Redesigning a nanobody against an arachnid SH3 domain-binding glutamic acid-rich protein

A small helical serine stood out at this site, because the tip of the nanobody's CDR2 gathered around it in a cluster of hydrogen bonds. It belonged to the target, an SH3 domain-binding glutamic acid-rich protein from an arachnid, or possibly one domain of that protein. All structures and binding effects here were model predictions, and experiments might show something different.

Target sequence: MTIKVYISGISGNHEIRKQQQRVLFILSSLKIDFEVIDITEMGKENEREFMRTQCKLHNKPNPLPPQVFNEDDYCGDYEDFESANEDDQLRPFLKLGSGKISHGGNGMCEDSKETNQILSNVETGESEALKA

Starting nanobody: QVQLQESGGGLVQAGGSLRLSCAASGSLSSNSLLGWYRQAPGKQREFVAISILDSSSYAGSVKGRFTISRDNAKNTVYLQMNSLEPEDTAVYYCNVQDDDDDYWGQGTQVTVSA

Predicted starting complex, target first:
Amino acid sequence: MTIKVYISGISGNHEIRKQQQRVLFILSSLKIDFEVIDITEMGKENEREFMRTQCKLHNKPNPLPPQVFNEDDYCGDYEDFESANEDDQLRPFLKLGSGKISHGGNGMCEDSKETNQILSNVETGESEALKA
Amino acid sequence: QVQLQESGGGLVQAGGSLRLSCAASGSLSSNSLLGWYRQAPGKQREFVAISILDSSSYAGSVKGRFTISRDNAKNTVYLQMNSLEPEDTAVYYCNVQDDDDDYWGQGTQVTVSA
Repeated sequence: MTIKVYISGISGNHEIRKQQQRVLFILSSLKIDFEVIDITEMGKENEREFMRTQCKLHNKPNPLPPQVFNEDDYCGDYEDFESANEDDQLRPFLKLGSGKISHGGNGMCEDSKETNQILSNVETGESEALKA
Repeated sequence: QVQLQESGGGLVQAGGSLRLSCAASGSLSSNSLLGWYRQAPGKQREFVAISILDSSSYAGSVKGRFTISRDNAKNTVYLQMNSLEPEDTAVYYCNVQDDDDDYWGQGTQVTVSA
């Protein structure tokens, strides 16, 4: 199970570069394995379109890197990632197995609900201001 | 301001190995995102490898053959390239992203003959 971070490796946008570095730094600091997918690389048109489609399905109509996935499962954008990290909910956000979650006895059902995922999906309205 | 200088390129036969070095003129922060990119004639510059802290990631075409590393005492980033193929022929560029700054070297030519 591998976290995938979609980036723009040759971006001229300062904020995107800073966000990408921050995501990768945090993942590395927490010893979470990841792979980078550079959507600006020649031959990565399908990966870029996959990212865009998945983001749009999760109410992110103008998705910008970085975008975070667990394999093919969308986790969220930079704001979602940072919010989850600040709330100590990064592992649920990344769908990396349950830590000790409040409904513990029935892990299969409770883990699959992932309350943090629901919160992440609901928290979509304010990211536009950070686009630039 | 950091200046980057690549070295170690050259001509090598397919199946061979090279190690590229990228010397930085200043101290590299521990949170710097280090990278190698390459550009073949008439093509866009493309991702090869990155490293941050003790993590790394590779383009699929080089995974398992190339290894990025760093030597903090020498302020140097390395790219070990094994099992080289003619398709690896390109100018290889070192990149360091550090907070608000993005630094590139001048590039070093790698040519892999069949």

Residues are numbered sequentially along each chain, not by antibody convention. The serine was target Ser28, flanked by Gln21, Leu24 and Phe25 on the helical surface and by Phe34 and Val36 on a neighbouring strand. The binder's CDR1 lay against the helix, CDR2 bridged helix and strand, and CDR3 reached target Arg17. In each round a script made changes to the best design so far, the current lead.

Round 1. Our calculations indicated that changing Leu33 to Gln and Ile52 to Leu strongly disfavored complex formation. In the starting binder, Leu33 of CDR1 had rested on target Gln21 and Leu24, while Ile52 of CDR2 covered target Leu24 and Phe25 and hydrogen-bonded through its backbone to Ser28. The variant could not be placed reliably, so its contacts were unknown. A polar amide or a differently branched side chain may have fitted this greasy patch poorly. Neither change was kept.

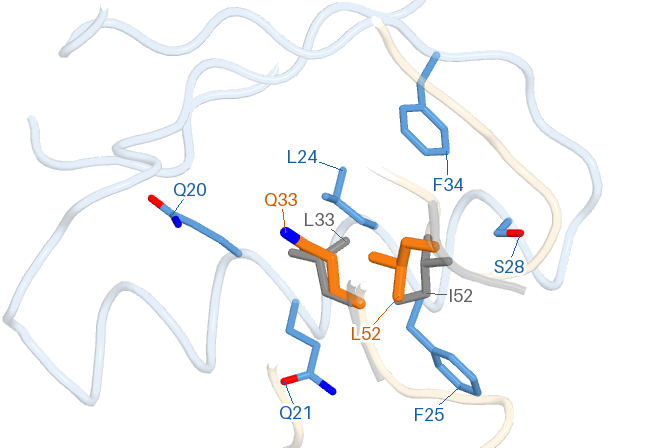
Leu33 to Gln and Ile52 to Leu, overlaid on the earlier pose near target Gln21, Leu24 and Phe25, with old side chains gray, new ones orange and target residues blue. The close-ups each come from a single predicted structure, whose polar contacts are dashed; the description keeps to bonds found in a majority of the models.

Round 2. Should the binder carry Ser56 to Thr and Asp98 to Gln, its affinity was predicted to hold about steady. Position 56 in CDR2 only grazed target Phe34 with either side chain, and Gln98 in CDR3 brushed target Gln21, where the aspartate had made no lasting contact. Elsewhere, binder Glu46 and Asp100 settled against target Glu41 and Lys18, respectively, while binder Tyr37 lost its hydrogen bond to the backbone of target Gly9. Both changed positions seemed peripheral, and the starting design remained the current lead.

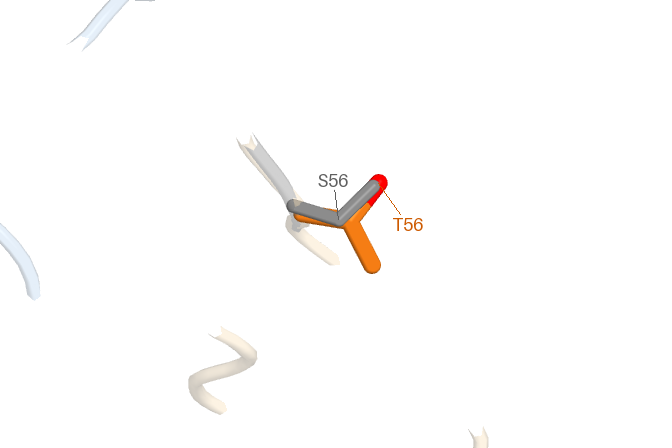
Ser56 to Thr, with no target residue near enough to be drawn.

Round 3. Computationally, the binder carrying Ile50 to Gln and Asp100 to Gln bound very unfavorably compared with the current lead. Ile50 in CDR2 had sat against target Val36, and Asp100 in CDR3 had skimmed target His14, Arg17 and Lys18. No dependable pose emerged. The pair removed both a hydrophobic contact and a negative charge near basic residues, and either loss could have mattered. Both changes were dropped.

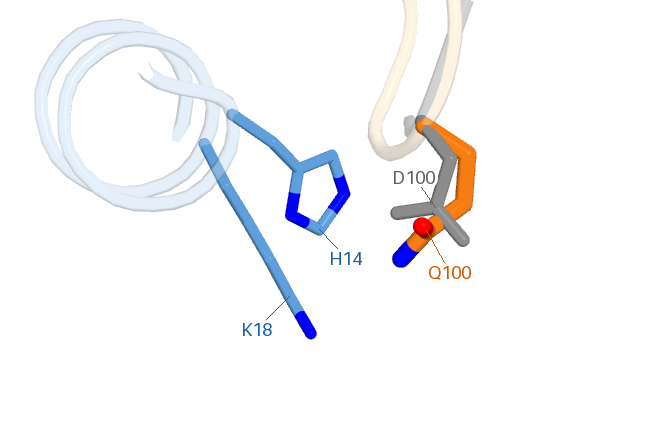
Asp100 to Gln, overlaid on the earlier pose beside target His14 and Lys18.

Round 4. Asn31 to Ser with Asp99 to Asn was a predicted improvement on the current lead. Ser31 in CDR1 did what the asparagine had done, lying on target Phe25 and bonding through its backbone to target Gln21. In CDR3, Asp99 had hardly reached Gln21, whereas Asn99 made a backbone hydrogen bond to it. The neutral amide may have let the loop settle closer, although the two changes were not tested apart. Both were carried forward.

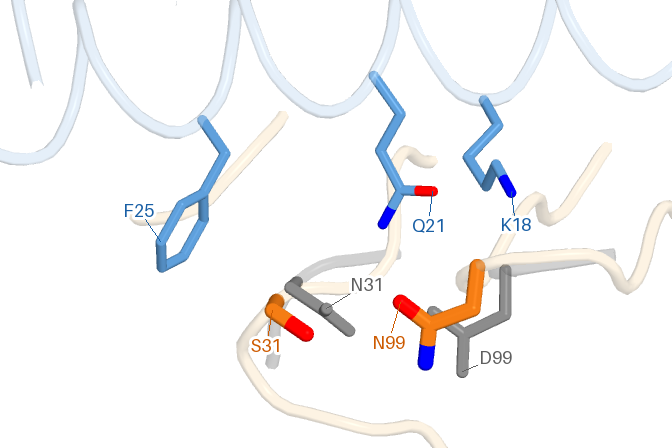
Asn31 to Ser and Asp99 to Asn, with target Lys18, Gln21 and Phe25.

Round 5. With Ser57 to Pro and Asn99 to Arg, the binder was expected to bind less tightly. Ser57 in CDR2 had hydrogen-bonded to the backbone of target Val36; proline, which has no hydrogen to donate, merely lay against Phe34 and Val36. Arg99 gave up the bond to target Gln21 and only skirted that residue and Lys18. Binder Leu33 and Ile50 also came away from target Leu24 and Val36. New backbone bonds from binder Asp54 and Ser55 to target Ser28 apparently did not compensate, and the current lead stood.

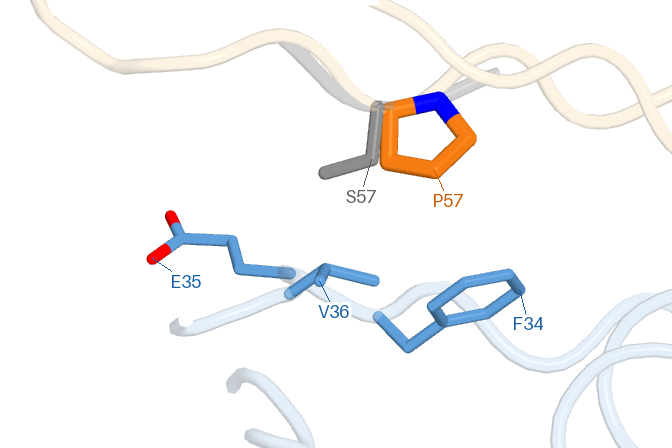
Ser57 to Pro, with target Phe34, Glu35 and Val36.

Round 6. The calculations indicated that Asp54 to Tyr together with Ser56 to Thr favored complex formation. Asp54 in CDR2 had formed a salt bridge with target Lys31. Tyr54 instead leaned on that lysine and made a backbone hydrogen bond to target Ser28, as its neighbour Ser55 now did too. An aromatic ring can cover a lysine's aliphatic stem, which may have been worth more than an exposed charge pair. Thr56 just grazed target Phe34 and had been part of a neutral pair in round 2, so tyrosine was the likelier contributor, though this was unproven. Both changes entered the current lead.

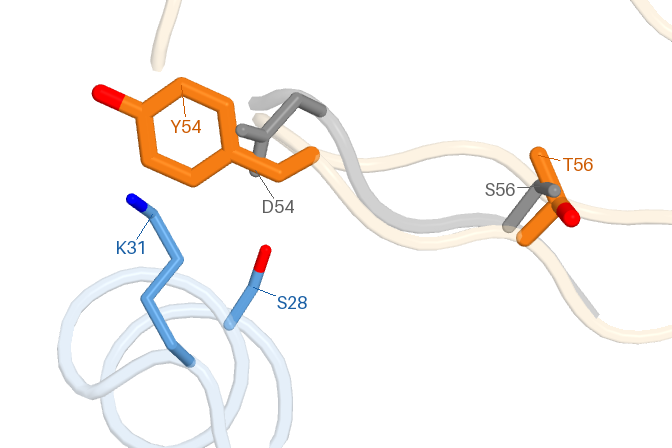
Asp54 to Tyr and Ser56 to Thr, with target Ser28 and Lys31.

Round 7. Were the binder to carry Ser55 to Ala and Asn99 to Phe, its predicted affinity would fall sharply. Ser55 had bonded to target Ser28 through both backbone and side chain while touching Phe34. Asn99 lay only loosely by target Lys18 and Gln21 in the current lead's model, so its earlier bond looked marginal. The variant had no trustworthy pose. Losing the hydroxyl at 55 or putting a large ring in polar surroundings at 99 could have been responsible, and neither change was retained.

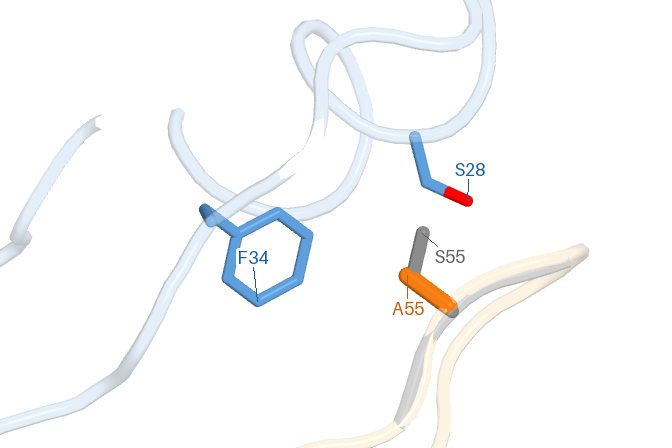
Ser55 to Ala, overlaid on the earlier pose beside target Ser28 and Phe34.

Round 8. In the computation, the binder with Ile50 to Thr and Asn99 to Phe bound far less favorably than the current lead. Its position on the target was uncertain. Threonine kept isoleucine's branching but offered target Val36 a smaller, more polar surface, echoing the glutamine of round 3. Yet Phe99, replacing the asparagine near target Lys18 and Gln21, was shared with round 7, so the cause remained ambiguous. The pair was discarded.

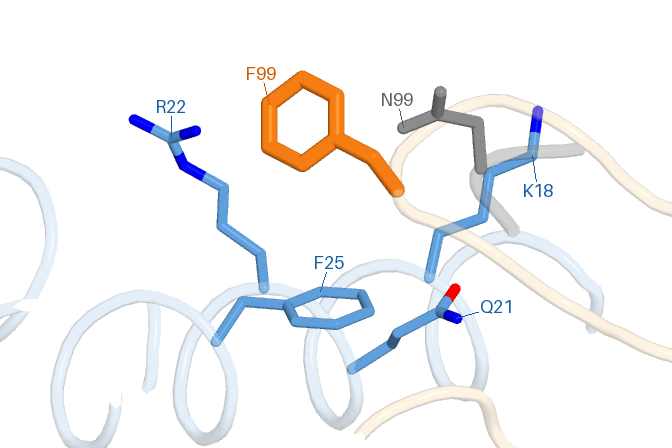
Asn99 to Phe, with target Lys18, Gln21, Arg22 and Phe25.

Round 9. Ser55 to Leu with Ala59 to Gly was a large predicted regression from the current lead. Again no convincing complex formed in the model. Leucine could not reproduce the Ser55 side-chain bond to target Ser28. Ala59 had made only glancing contact with target Glu41, although glycine might have loosened that end of CDR2. The current lead was unchanged.

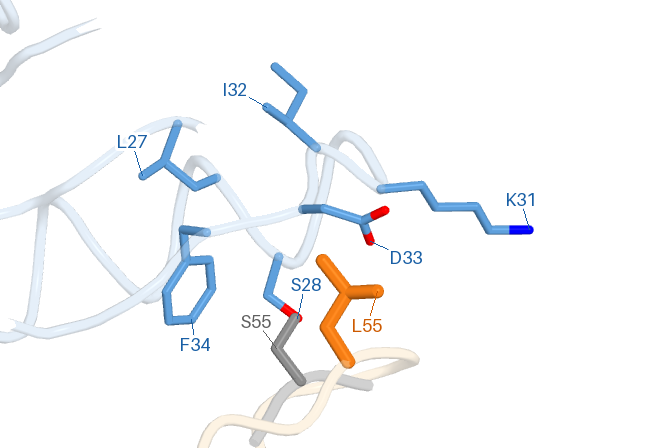
Ser55 to Leu, with target Ser28, Lys31, Ile32 and Phe34.

Round 10. With Ser32 to Ala and Asp102 to Gly, the binder was expected to bind more tightly. Ala32 in CDR1 came lightly against target Gln21, where serine had had no stable partner, and binder Ile50 gained contact with target Phe34. Gly102 in CDR3, however, abandoned the aspartate's packing and salt bridge with target Arg17. The contacts did not readily explain the gain; the loops may simply have seated better. Both changes were kept.

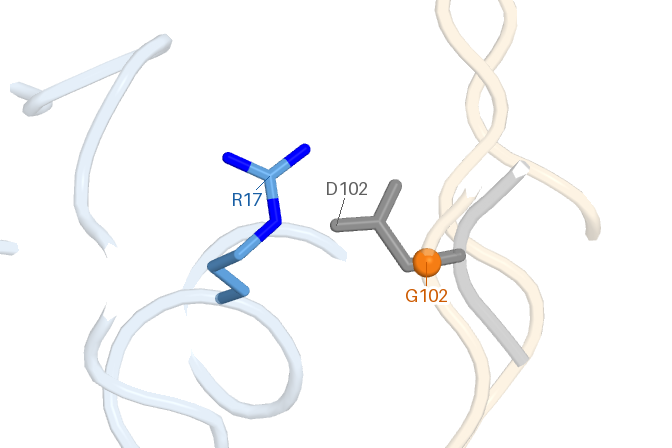
Asp102 to Gly, with target Arg17.

Round 11. Our calculations showed Leu53 to Asn and Gln97 to Lys strongly disfavoring the complex. Leu53 in CDR2 had covered target Phe25, Ser28 and Ser29; asparagine stayed on the first two and hydrogen-bonded to Ser29. Lys97 in CDR3 still lay along target Arg17 but traded glutamine's hydrogen bond to it for one to the backbone of target Gly9. Binder Asp98 and Asp100 gained bonds to target Gln21 and Arg17, while binder Leu33 and Ile50 left target Gln21 and Phe34. The added polar bonds probably could not pay for poorer hydrophobic cover and a positive charge beside arginine. Neither change was adopted.

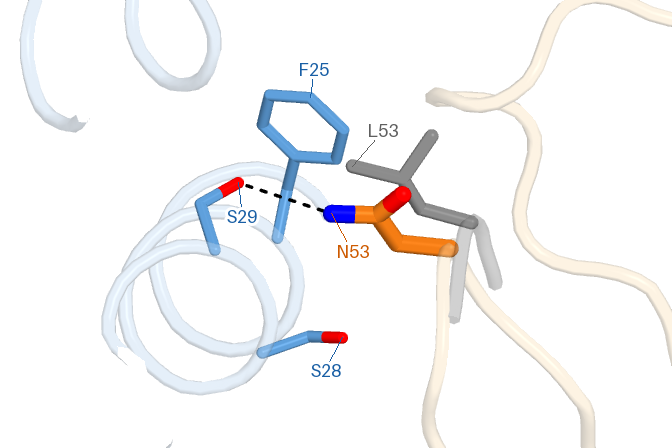
Leu53 to Asn, with target Phe25, Ser28 and Ser29.

Round 12. Should the binder carry Tyr54 to Ser and Ser55 to Leu, its affinity was predicted to drop steeply. Both positions kept their backbone bonds to target Ser28. Ser54 hydrogen-bonded to target Lys31 in place of tyrosine's packing, and Leu55 spread over target Ser28, Lys31, Ile32 and Phe34, with binder Ser57 also reaching Phe34. Broader contact seemingly could not replace the ring at 54 and the hydroxyl at 55, so the current lead stayed.

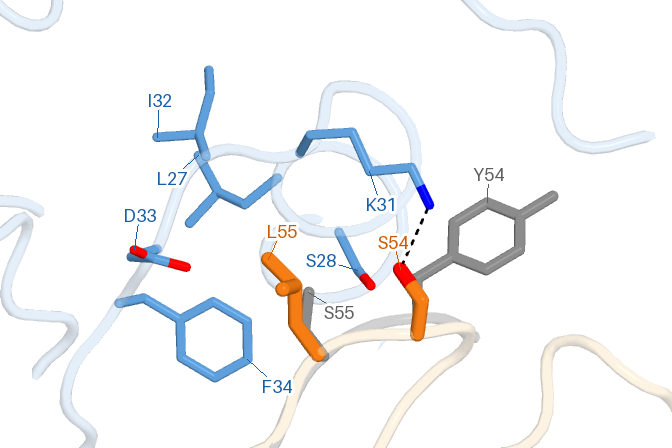
Tyr54 to Ser and Ser55 to Leu, with the earlier binder overlaid on the new pose near target Ser28, Lys31, Ile32 and Phe34.

Round 13. Computationally, a binder bearing Ser57 to Tyr and Asp98 to Met compared very poorly with the current lead. No pose could be assigned with assurance. Tyrosine may have been too bulky to preserve Ser57's close approach to the backbone of target Val36. Asp98 had only brushed target Gln21 and had been replaced without evident cost in round 2, though methionine could have behaved differently. Both changes were set aside.

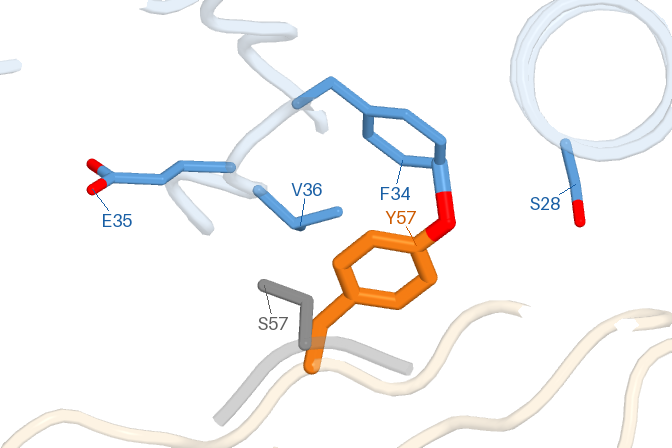
Ser57 to Tyr, with target Ser28, Phe34, Glu35 and Val36.

Round 14. Tyr54 to Asp with Ser55 to His was a predicted step back from the current lead. Asp54 restored the salt bridge to target Lys31 and His55 still touched target Phe34, but neither position bonded to target Ser28 any longer. Binder Gln97 gained contact with target Lys18 and Gln21, and binder Glu46 moved clear of the like-charged target Glu41, while binder Phe47 and Ile50 slipped off target Val36 and Phe34. The grip on Ser28 appeared to matter more than the charge pair, and the variant was not kept.

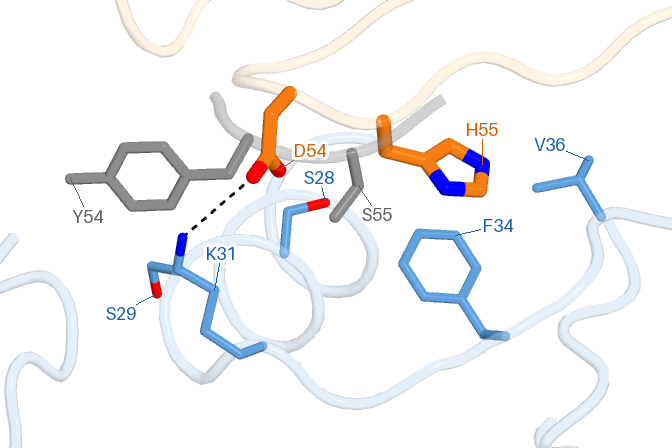
Tyr54 to Asp and Ser55 to His, with target Ser28, Lys31 and Phe34.

Round 15. With Leu33 to His and Ser57 to Asn, the binder was expected to bind much less tightly. The model found no reliable arrangement. Histidine, like glutamine in round 1, replaced leucine with a polar group over target Gln21 and Leu24. Asparagine can donate hydrogen bonds but may have been too long to mimic serine at the backbone of target Val36. Neither change was carried forward.

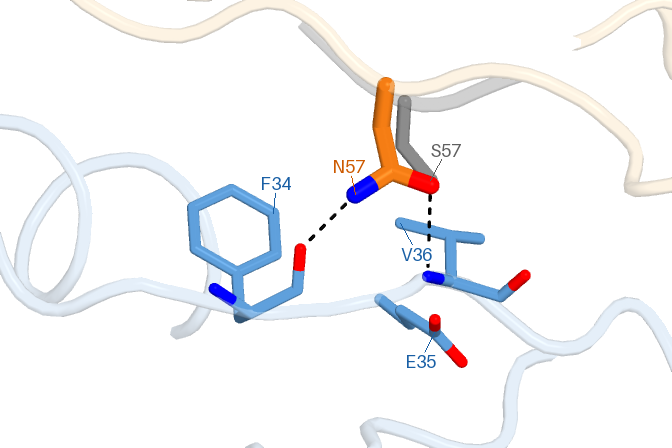
Ser57 to Asn, with target Phe34, Glu35 and Val36.

The best design overall came from round 10 and carried Asn31 to Ser, Ser32 to Ala, Asp54 to Tyr, Ser56 to Thr, Asp99 to Asn and Asp102 to Gly. It was predicted to bind far better than the starting nanobody, with a confidently modelled interface.

Final nanobody: QVQLQESGGGLVQAGGSLRLSCAASGSLSSSALLGWYRQAPGKQREFVAISILYSTSYAGSVKGRFTISRDNAKNTVYLQMNSLEPEDTAVYYCNVQDNDDGYWGQGTQVTVSA

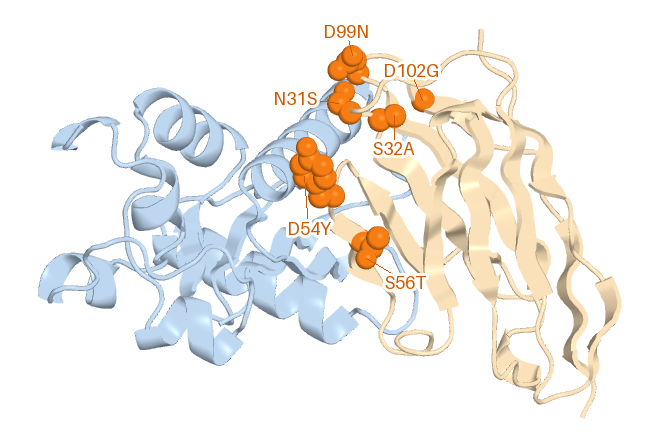
The final complex, with the target pale blue, the binder pale orange and side chains that differ from the start as orange spheres.

Because the changes came in pairs, preferences at single positions remained inferences. The predictions favored aliphatic cover from binder Leu33, Ile52 and Leu53 over the helical patch around target Leu24 and Phe25, and from binder Ile50 over target Phe34 and Val36. They favored small hydroxyl side chains at binder 55 and 57, bonding to target Ser28 and the backbone of Val36, and tyrosine at binder 54 against target Lys31.

At the margins, the favored design offered neutral polar residues (Ser31 and Asn99 to target Gln21, Asn95 and Gln97 to target Arg17) and paired its Asp100 with target Lys18. Its framework residues Tyr37, Arg45, Phe47 and Trp104, never varied, covered the target loops around Gly9, Ile10 and Glu41. The predictions argued against polar replacements at binder 33, 50 and 53, giving up serine at 55 or 57, a positive charge at 97, and large side chains at 99. Salt bridges from binder 54 and 102 appeared dispensable, and extra contacts seemed no substitute for the close fit around target Ser28.